Target, a nucleotidyltransferase domain-containing protein from Chloroflexota: MVASQVELATKIDDFVYRLRSAVRVELVILYGSHARGKANEWSDIDIAVVSPEFEGKSAFEVQEIIARSTVGRAYRISPIGYPSSEYHNPRRHPFLGEIIRTGRVVYEARRD

Starting binder, a nanobody (VHH): EVQLVESGGGLVQAGGSLRLSCVASGITLGMFPNAWYRQPPGNERDWVATIKGHRPMYADSVKGRFTVSRDNAKNTLYLQMNSLEPEDTATYYCWDYGSEIWGQGTLVTVSS

The predicted pose of the binder on its target:
């Protein structure tokens, strides 16, 4: 509820809004220094973006989709995309497993 | 052919140091996150460290003692392990987000 946390949430929400114009976003998880409360205003905003539409795509294709969709809205946001199957698999995903364990969900698609 | 090959493991006394290497072939490290994991005998594989671009992240159990780095010219990921403890005994594995492959592992044994 502090002003800096509202500003962070606003930036992430705006980024996700733009991304949703190109892909269905299931979940976004904040991790890194911002999730730990150790960030300053120059720190990258590390997020994991989970989407069913990333299934079967290479890491390059996924990151290109994200970058192209969020031009002008990605200031200091450092996104990494993951297919929904990796999120829903056992918690032994490499880095995503740690993101889930240590991160904070900041967007989640409803129901369906 | 895409391969990650870890080396540098061995037997070391508590308080000692080791430097692990992970040489990649068939892919270029650093385009995507690279990580170290470890599997203690009889246990599950645990996350140790990730490097994303030039920004390292560490598990709490190793923070301050281990340093992850990457040498782009040698296409090699490193893990410098200092102040080793018997609890660090494990097989250490390298992982790459872009190719989603694991190395074969290198055994580190820390004696008291």
């Amino acid at each position: 509820m502090v002003a800096s946390q509202v500003e962070l949430a606003t930036k992430i929400d705006d980024f996700v809004y733009r991304l949703r114009s190109a892909v269905r976003v299931e979940l976004v998880i904040l991790y890194g220094s911002h999730a730990r409360g150790k960030a300053n205003e120059w720190s990258d905003i590390d997020i994991a973006v989970v989407s069913p539409e990333f299934e079967g795509k290479s890491a390059f294709e996924v990151q290109e989709i994200i970058a192209r969709s969020t031009v002008g809205r990605a200031y200091r946001i450092s996104p990494i995309g993951y297919p929904s199957s990796e999120y829903h698999n056992p918690r032994r995903h490499p880095f995503l497993g740690e993101i889930i364990r240590t991160g904070r969900v900041v967007y989640e698609a409803r129901r369906d | 052919e895409v391969q990650l090959v870890e080396s540098g493991g061995g037997l070391v006394q508590a308080g000692g140091s080791l430097r692990l290497s992970c040489v990649a072939s068939g892919i270029t490290l650093g385009m995507f996150p690279n990580a170290w994991y470890r599997q203690p005998p009889g246990n599950e594989r645990d996350w140790v460290a990730t490097i994303k671009g030039h920004r390292p992240m560490y598990a709490d159990s190793v923070k301050g003692r281990f340093t992850v780095s990457r040498d782009n010219a040698k296409n090699t990921l490193y893990l410098q392990m200092n102040s080793l403890e018997p609890e660090d005994t494990a097989t250490y594995y390298c992982w790459d987000y872009g190719s989603e492959i694991w190395g074969q592992g290198t055994l580190v044994t820390v004696s008291s």

The site combines the target's strand residues Asp46, Ile80 and Tyr82, helical patches at Ala59/Phe60/Gln63 and Pro94/Phe95/Glu98, and loop residues including Tyr31 and Asp44. All structures and binding outcomes here are calculated, and confirming them would take experiments. Numbering is sequential along each chain, without an antibody scheme.

At the start, the binder's CDR1 places Phe32 on the first helical patch, while framework aromatics cover the second. In CDR2, Lys52 and Arg55 pair with the target's aspartates, and in CDR3, Tyr97 lies against target Ile80 and Tyr82. Every change is made in the binder, on the best design so far, called the incumbent.

Design 1, p.Thr50Leu + p.Arg55Tyr + p.Met57Phe + p.Glu100Tyr, has weaker predicted binding than the start. In the incumbent, Thr50 and Met57 rest on target Phe95, Arg55 forms salt bridges with target Asp44 and Asp46, and Glu100 in CDR3 has no stable partner. The variant cannot be placed reliably, so lost charge pairing and crowding around Phe95 are only possible causes.

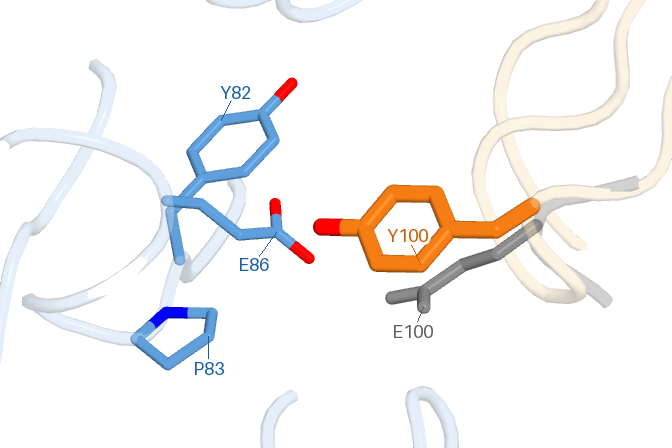
Binder p.Glu100Tyr, overlaid on the earlier pose near target Tyr82, Pro83 and Glu86, with the old side chain gray, the new one orange and target residues blue. These views use one predicted model apiece and draw its polar contacts as dashes; the text goes by what most predictions agree on, which may be fewer bonds.

With design 2, p.Tyr58Phe + p.Tyr97Ile, computed binding goes down. Binder Tyr58 in CDR2 makes no lasting contact, whereas Tyr97 touches target Ala59, Ile80 and Tyr82 and hydrogen-bonds to the Gly81 backbone. An isoleucine side chain cannot supply that bond, but no dependable structure shows whether this matters.

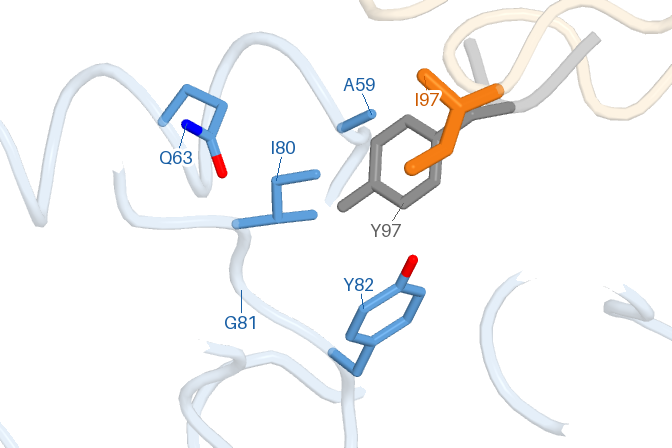
Binder p.Tyr97Ile beside target Ala59, Ile80, Gly81 and Tyr82.

Design 3, p.Tyr97Glu + p.Ser99Asn, is expected to be a stronger binder and becomes the incumbent. Glu97 gives up the tyrosine's contacts with target Ala59, Ile80 and Gly81, but stays against Tyr82 and gains a hydrogen bond to it. A carboxylate is a good acceptor for a tyrosine hydroxyl, which may explain the gain, and the Gly81 bond appears dispensable. Binder position 99 has no steady contact before or after, though its contribution cannot be separated. Both changes carry forward.

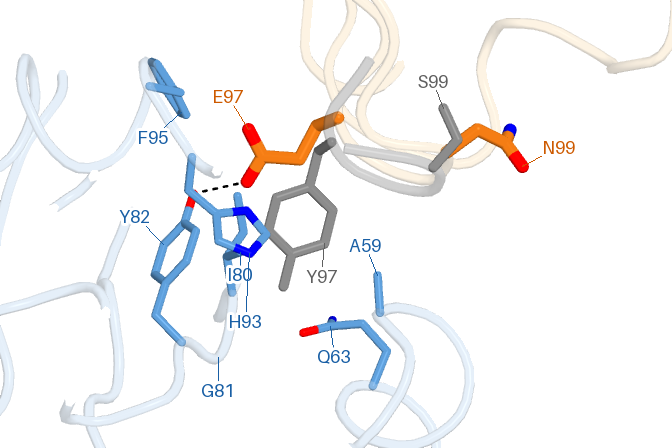
Binder p.Tyr97Glu + p.Ser99Asn with target Ala59, Ile80, Tyr82 and His93.

In design 4, p.Phe32Gly + p.Lys52Gly, predicted binding is much weaker. Binder Phe32 ordinarily covers target Ala59, Phe60 and Gln63. Lys52 lies along target Ile80, hydrogen-bonds to Tyr31 and Ser78, and pairs with Asp46. Glycines remove both side chains and may loosen both loops, and no convincing complex emerges.

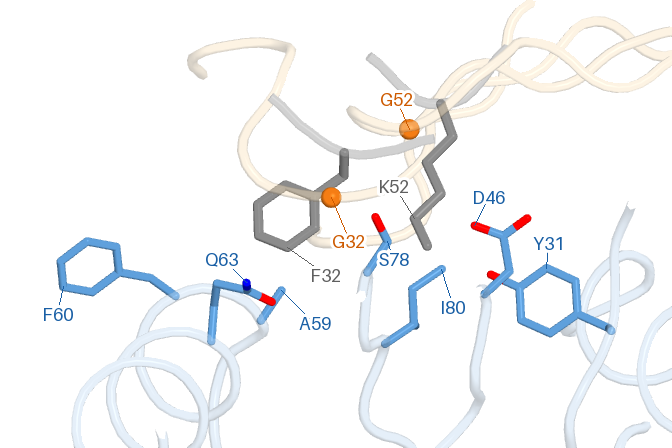
Binder p.Phe32Gly + p.Lys52Gly with target Asp46, Phe60, Ser78 and Ile80.

Design 5, p.Phe32Tyr + p.Gly98Asp, is expected to hurt binding. Tyr32 adds hydrogen bonds to target Gln63 and the Gly81 backbone and reaches Ile80, but leaves Phe60. Asp98 in CDR3 only grazes target Ala59, as the glycine does, while binder Glu100 now sits near the similarly charged target Glu86. Lost ring packing or charge repulsion could outweigh the added hydrogen bonds.

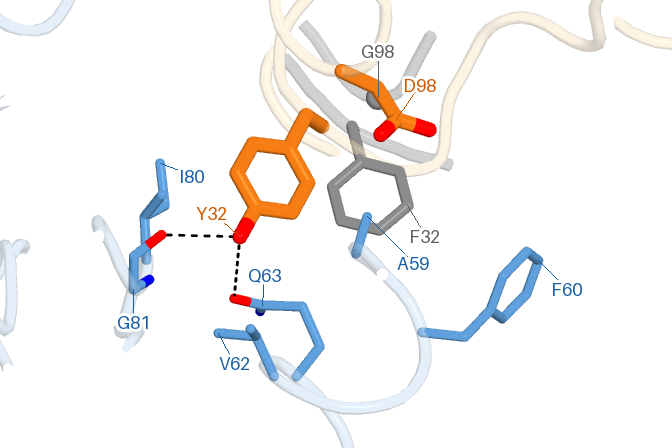
Binder p.Phe32Tyr + p.Gly98Asp near target Ala59, Phe60, Gln63 and Gly81.

Design 6 combines p.Phe32Met + p.Thr50Leu + p.Arg55Phe + p.Gly98Pro, and computed binding falls sharply. The changes remove the ring facing target Phe60, enlarge the residue against target Phe95, and take away the arginine's bonds to target Asp44, Asp46 and Ser78. Proline also restricts the CDR3 backbone. With the new arrangement uncertain, no single change can be blamed.

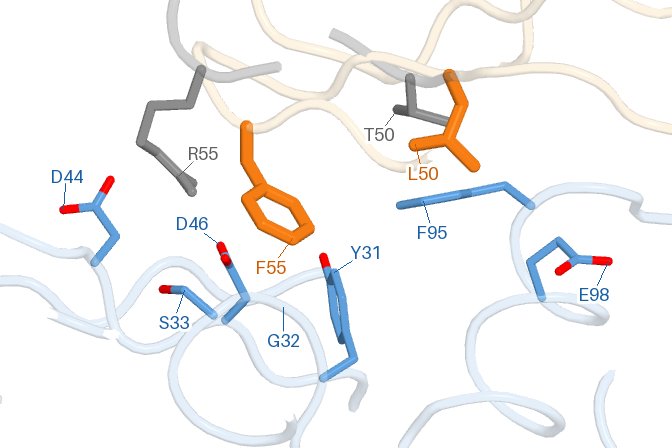
Binder p.Thr50Leu + p.Arg55Phe with target Asp44, Asp46 and Phe95.

Design 7, p.Met31Ile + p.Tyr58Ile, is predicted to be tolerated, with binding about unchanged. Ile31 in CDR1 touches target Phe60 just as methionine does, suggesting that either hydrophobic side chain serves. Binder position 58 still has no regular partner. The incumbent stays, and neither change is kept.

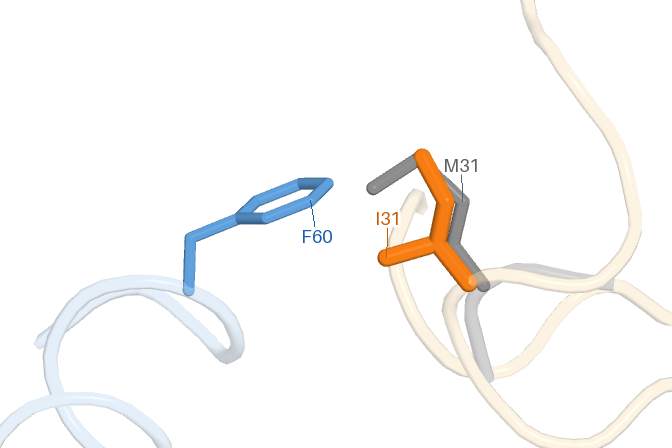
Binder p.Met31Ile next to target Phe60.

Design 8, p.Phe32Lys + p.Thr50Ile, is expected to be a far weaker binder. Lysine brings a charge to where Phe32 meets the nonpolar target Ala59 and Phe60, and isoleucine adds bulk where Thr50 meets target Phe95. Burying an unpaired charge is a plausible cost, although the complex is too uncertain to show it.

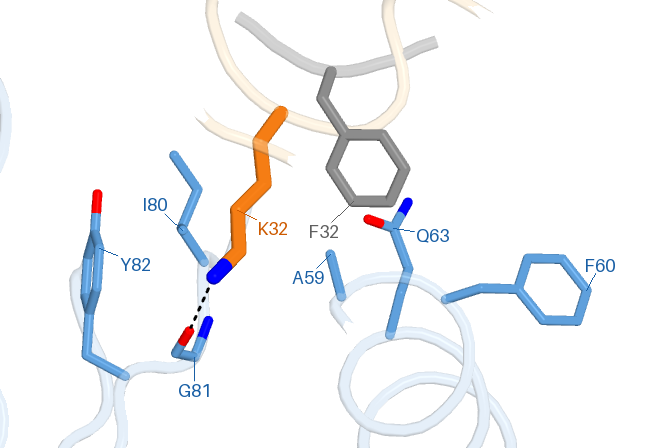
Binder p.Phe32Lys near target Ala59, Phe60 and Gln63.

For design 9, p.Pro33Lys + p.Arg55Asn + p.Tyr58Phe + p.Glu97Gln, predicted binding drops steeply. In the incumbent, Pro33 in CDR1 sits on target Ile80, a poor neighbour for a charged group. Asn55 cannot keep the arginine's salt bridges, and Gln97 neutralises the partner of target Tyr82. Any of these could contribute, and the new contacts remain unresolved.

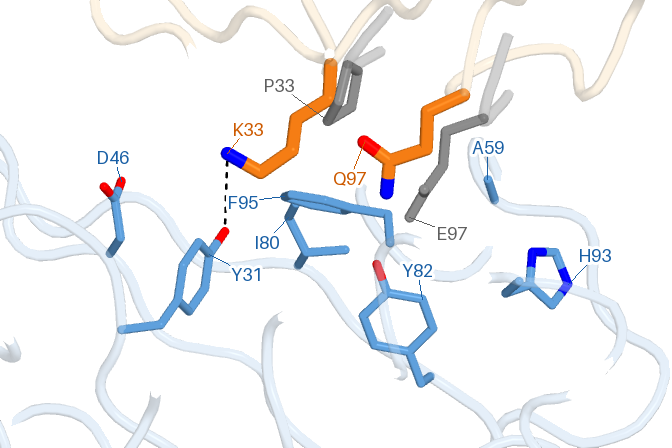
Binder p.Pro33Lys + p.Glu97Gln with target Ile80, Tyr82, His93 and Phe95.

Design 10, p.Phe32Gly + p.Pro33Leu + p.Arg55Tyr + p.Tyr58Phe, is predicted to be very damaging. Replacing the binder's Phe32 and Pro33 removes a ring from target Phe60 and a rigid backbone unit from over target Ile80. Tyr55 offers the target's aspartates no charge. CDR1 and CDR2 may both lose their hold, though there is no trustworthy placement to inspect.

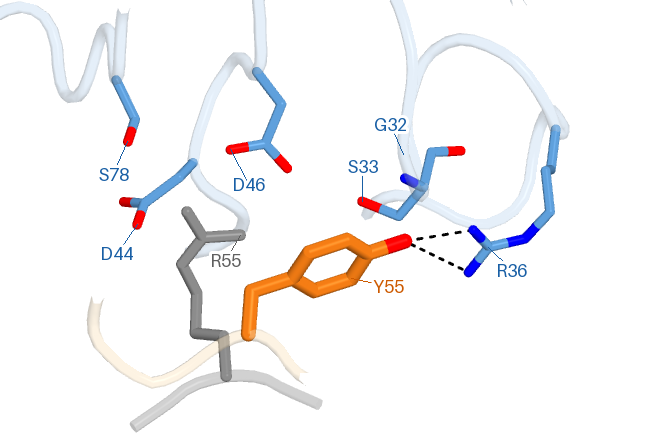
Binder p.Arg55Tyr near target Arg36, Asp44, Asp46 and Ser78.

With design 11, p.Phe32Leu + p.Lys52Phe + p.Glu97Tyr + p.Gly98Trp, computed binding goes far down. Leu32 offers target Phe60 a smaller surface, and Phe52 cannot reproduce the lysine's polar bonds. Tyr97 reverses part of design 3, while Trp98 puts a large ring where glycine just brushes target Ala59. No clear binding mode results, and the outcome says little about each change alone.

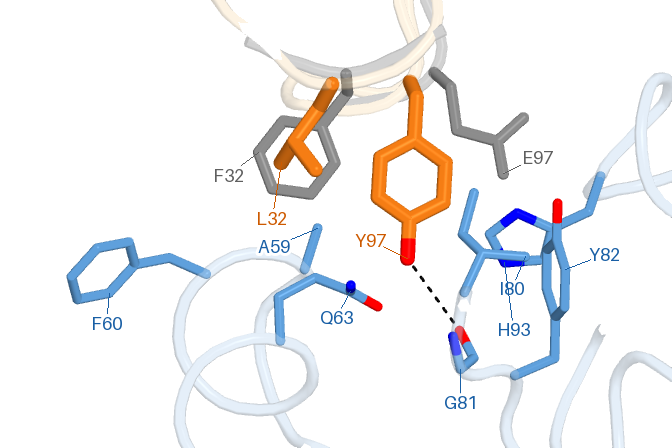
Binder p.Phe32Leu + p.Glu97Tyr with target Ala59, Phe60, Ile80 and Tyr82.

Design 12, p.Pro33Phe + p.Glu97Met, gives weaker predicted binding. Phe33 keeps target Ile80 and reaches Phe95, while Met97 trades target Tyr82 for Ile80. Binder Trp47 and Trp95 gain contact with target Phe95 and His93, respectively. However, binder Lys52 loses its bonds to target Tyr31 and Asp46, and binder Tyr37 loses its bond to the target Pro94 backbone. The added packing seems not to repay the lost polar interactions.

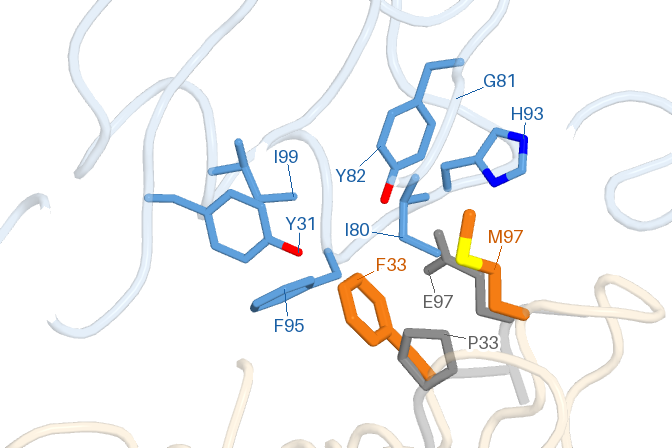
Binder p.Pro33Phe + p.Glu97Met with target Tyr31, Ile80, Tyr82 and Phe95.

Design 13, p.Phe32Tyr + p.Thr50Ser + p.Arg55Lys + p.Trp95Arg, is expected to hurt greatly. Ser50 drops a methyl group beside target Phe95, and Lys55 keeps the charge but lacks arginine's broad hydrogen-bonding head. Binder Trp95 in CDR3 ordinarily lies against target Arg92 and Pro94, so arginine there might be repelled. These remain guesses without a reliable complex.

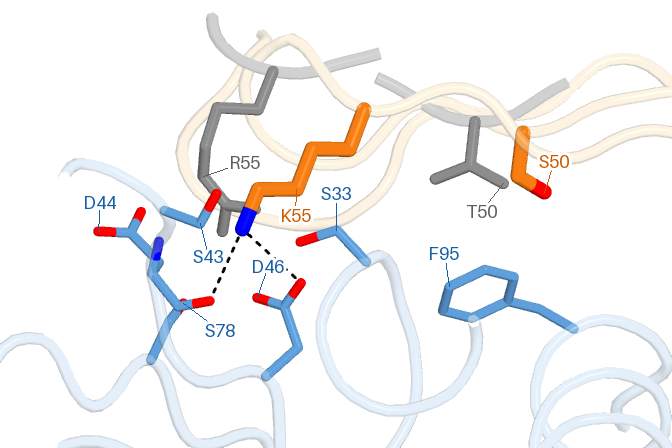
Binder p.Thr50Ser + p.Arg55Lys with target Asp44, Asp46, Ser78 and Phe95.

In design 14, p.Thr50Glu + p.Gly98Ala, computed binding is much lower. Ala98 adds only a methyl near target Ala59, whereas Glu50 puts a longer, charged side chain where threonine meets target Phe95. Glutamate seems the likelier problem, but the variant's placement is unsettled and a need for glycine in CDR3 cannot be excluded.

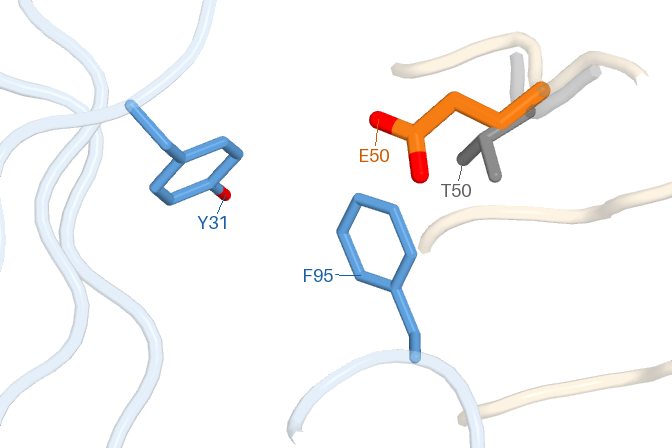
Binder p.Thr50Glu beside target Tyr31 and Phe95.

Design 15, p.Phe32Tyr + p.Gly98Val, is expected to be a weaker binder. As in design 5, Tyr32 bonds to target Gln63 and Gly81 and loses Phe60. Val98 makes fuller contact with target Ala59 and binder Lys52 with target Ser78, but binder Tyr37 loses its bond to the target Pro94 backbone. The repeat suggests that Phe60 packing matters, although both designs also replace Gly98.

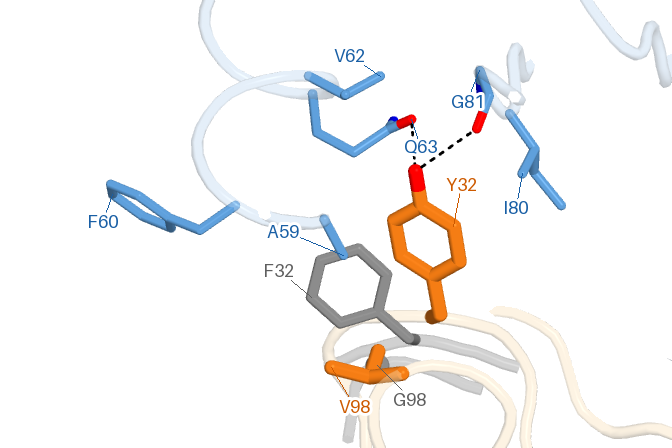
Binder p.Phe32Tyr + p.Gly98Val near target Ala59, Phe60, Gln63 and Gly81.

For design 16, p.Asn34Thr + p.Lys52Phe + p.Arg55Val + p.Glu100Asp, predicted binding is much stronger, and all four changes pass into the new incumbent. Phe52 abandons the lysine's bonds to target Tyr31, Asp46 and Ser78 and lies against Ile80 and Phe95. Val55 exchanges the arginine's salt bridges for close contact with target Tyr31, Gly32 and Asp46. Asp100 loses the links that Glu100 makes to target Arg92 and His93 in design 3, and position 34 in CDR1 remains without a steady partner.

The binder also shifts. Its Trp47 gains target Pro94 and its Met57 gains target Glu98 and Ile99, while its Met31 leaves target Phe60 and its Tyr37 leaves Pro94. Salt bridges carry a cost for stripping water from charged groups, so a snug nonpolar fit may be worth more here. The gain belongs to the combination, since Phe52 also appears in design 11 with the opposite outcome.

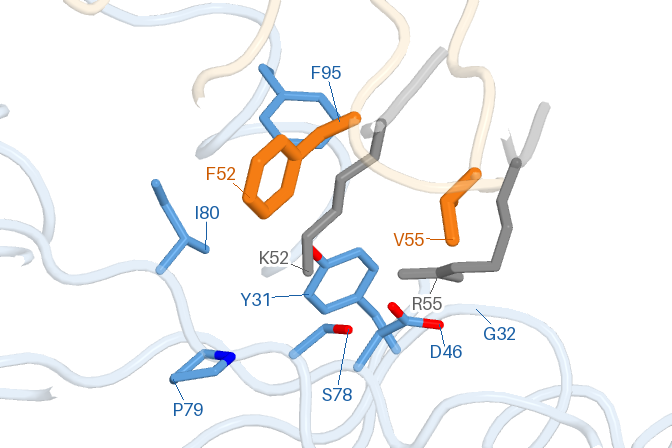
Binder p.Lys52Phe + p.Arg55Val with target Tyr31, Gly32, Asp46, Ile80 and Phe95.

Design 17, p.Phe32Ser + p.Pro33Tyr + p.Phe52Trp + p.Glu97Trp, sends computed binding far below the new incumbent's. Serine removes the ring on target Phe60. Larger aromatics replace Pro33 and Phe52, which now share target Ile80 and Phe95, and Glu97, which now hydrogen-bonds to target His93. Overcrowding is plausible, though no firm structure confirms it.

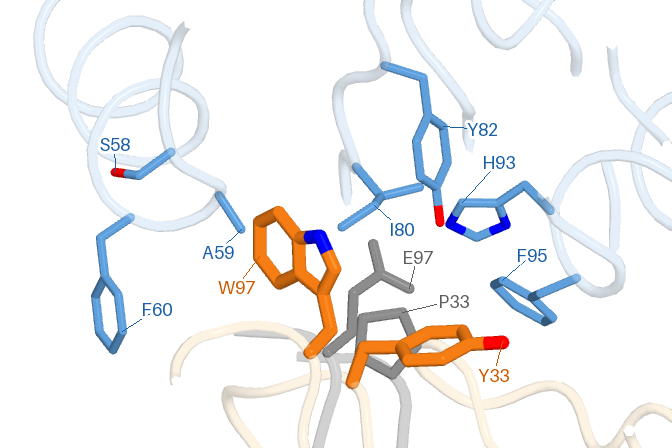
Binder p.Pro33Tyr + p.Glu97Trp, overlaid on the earlier pose near target Ile80, Tyr82, His93 and Phe95.

Design 18, p.Phe32Gln + p.Val55Ile + p.Gly98Lys + p.Asn99Ser, is predicted to be severely damaging. Binder Phe32 and Asn99 both touch target Phe60 in the incumbent, and Gly98 skims it, so three changes converge on one patch. Ile55 also needs more room beside target Tyr31 and Gly32. Either region could be responsible, as the variant has no well-defined position.

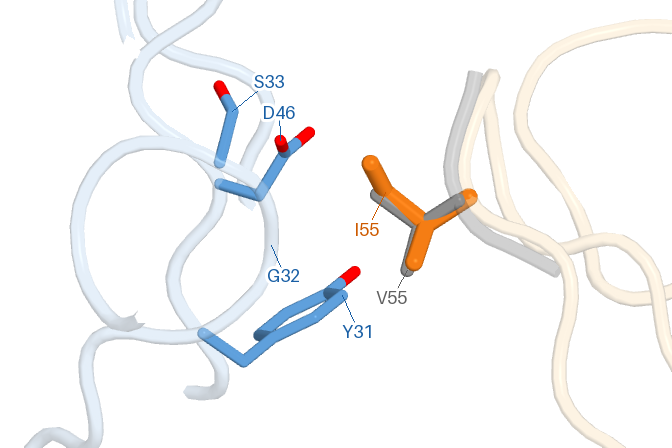
Binder p.Val55Ile, overlaid on the earlier pose near target Tyr31, Gly32, Ser33 and Asp46.

With design 19, p.Pro33Ile + p.Asn99Gln, predicted binding is far weaker. Isoleucine remains hydrophobic but lacks the backbone constraint of proline, which may shape CDR1 over target Ile80 and Phe95. Glutamine lengthens the side chain beside target Phe60. The new contacts cannot be determined, leaving the size of the loss unexplained.

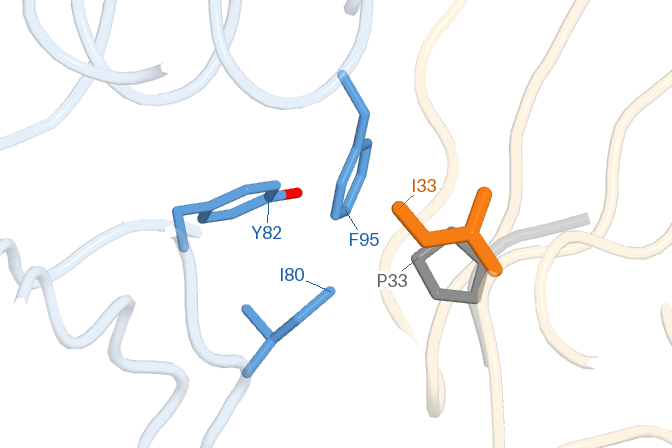
Binder p.Pro33Ile near target Ile80, Tyr82 and Phe95.

The best design overall is design 16, which carries p.Asn34Thr + p.Lys52Phe + p.Arg55Val + p.Tyr97Glu + p.Ser99Asn + p.Glu100Asp relative to the start. Its predicted binding is far stronger than the starting binder's, and its interface is modelled with confidence.

Final sequence: EVQLVESGGGLVQAGGSLRLSCVASGITLGMFPTAWYRQPPGNERDWVATIFGHVPMYADSVKGRFTVSRDNAKNTLYLQMNSLEPEDTATYYCWDEGNDIWGQGTLVTVSS

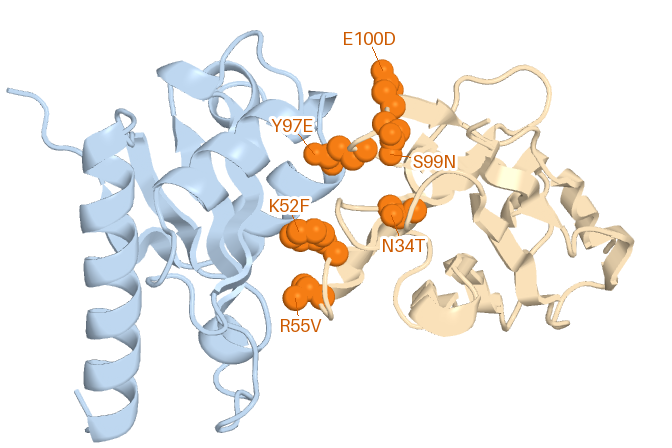
The whole final complex, with the target pale blue, the binder pale orange and the side chains that differ from the start as orange spheres.

The predictions favor a binder that covers this target's nonpolar surfaces with closely fitted side chains. In CDR1, that means phenylalanine at 32 against target Ala59, Phe60 and Gln63, and proline at 33 over target Ile80 and Phe95. In CDR2, they favor phenylalanine at 52 on that same pair, together with a compact valine at 55 by target Tyr31 and Gly32. The binder's small Thr50, flexible Met57 and aromatic framework Trp47 complete the cover of the helix bearing target Phe95. Polar side chains suit the flanks, where binder His54 bonds to target Asp44, Glu97 bonds to target His93, and Asn99 rests on target Phe60.

The predictions disfavor replacing binder Phe32, Pro33, Thr50 or Gly98, whether with charged or bulky residues or by trimming side chains. Every design that alters one of them has weaker computed binding, though always alongside other changes. Binder positions 31 and 58 appear more permissive, at least before the shift. Extra hydrogen bonds do not ensure a predicted gain, and salt bridges to the target's aspartates can be given up when well-fitted packing takes their place.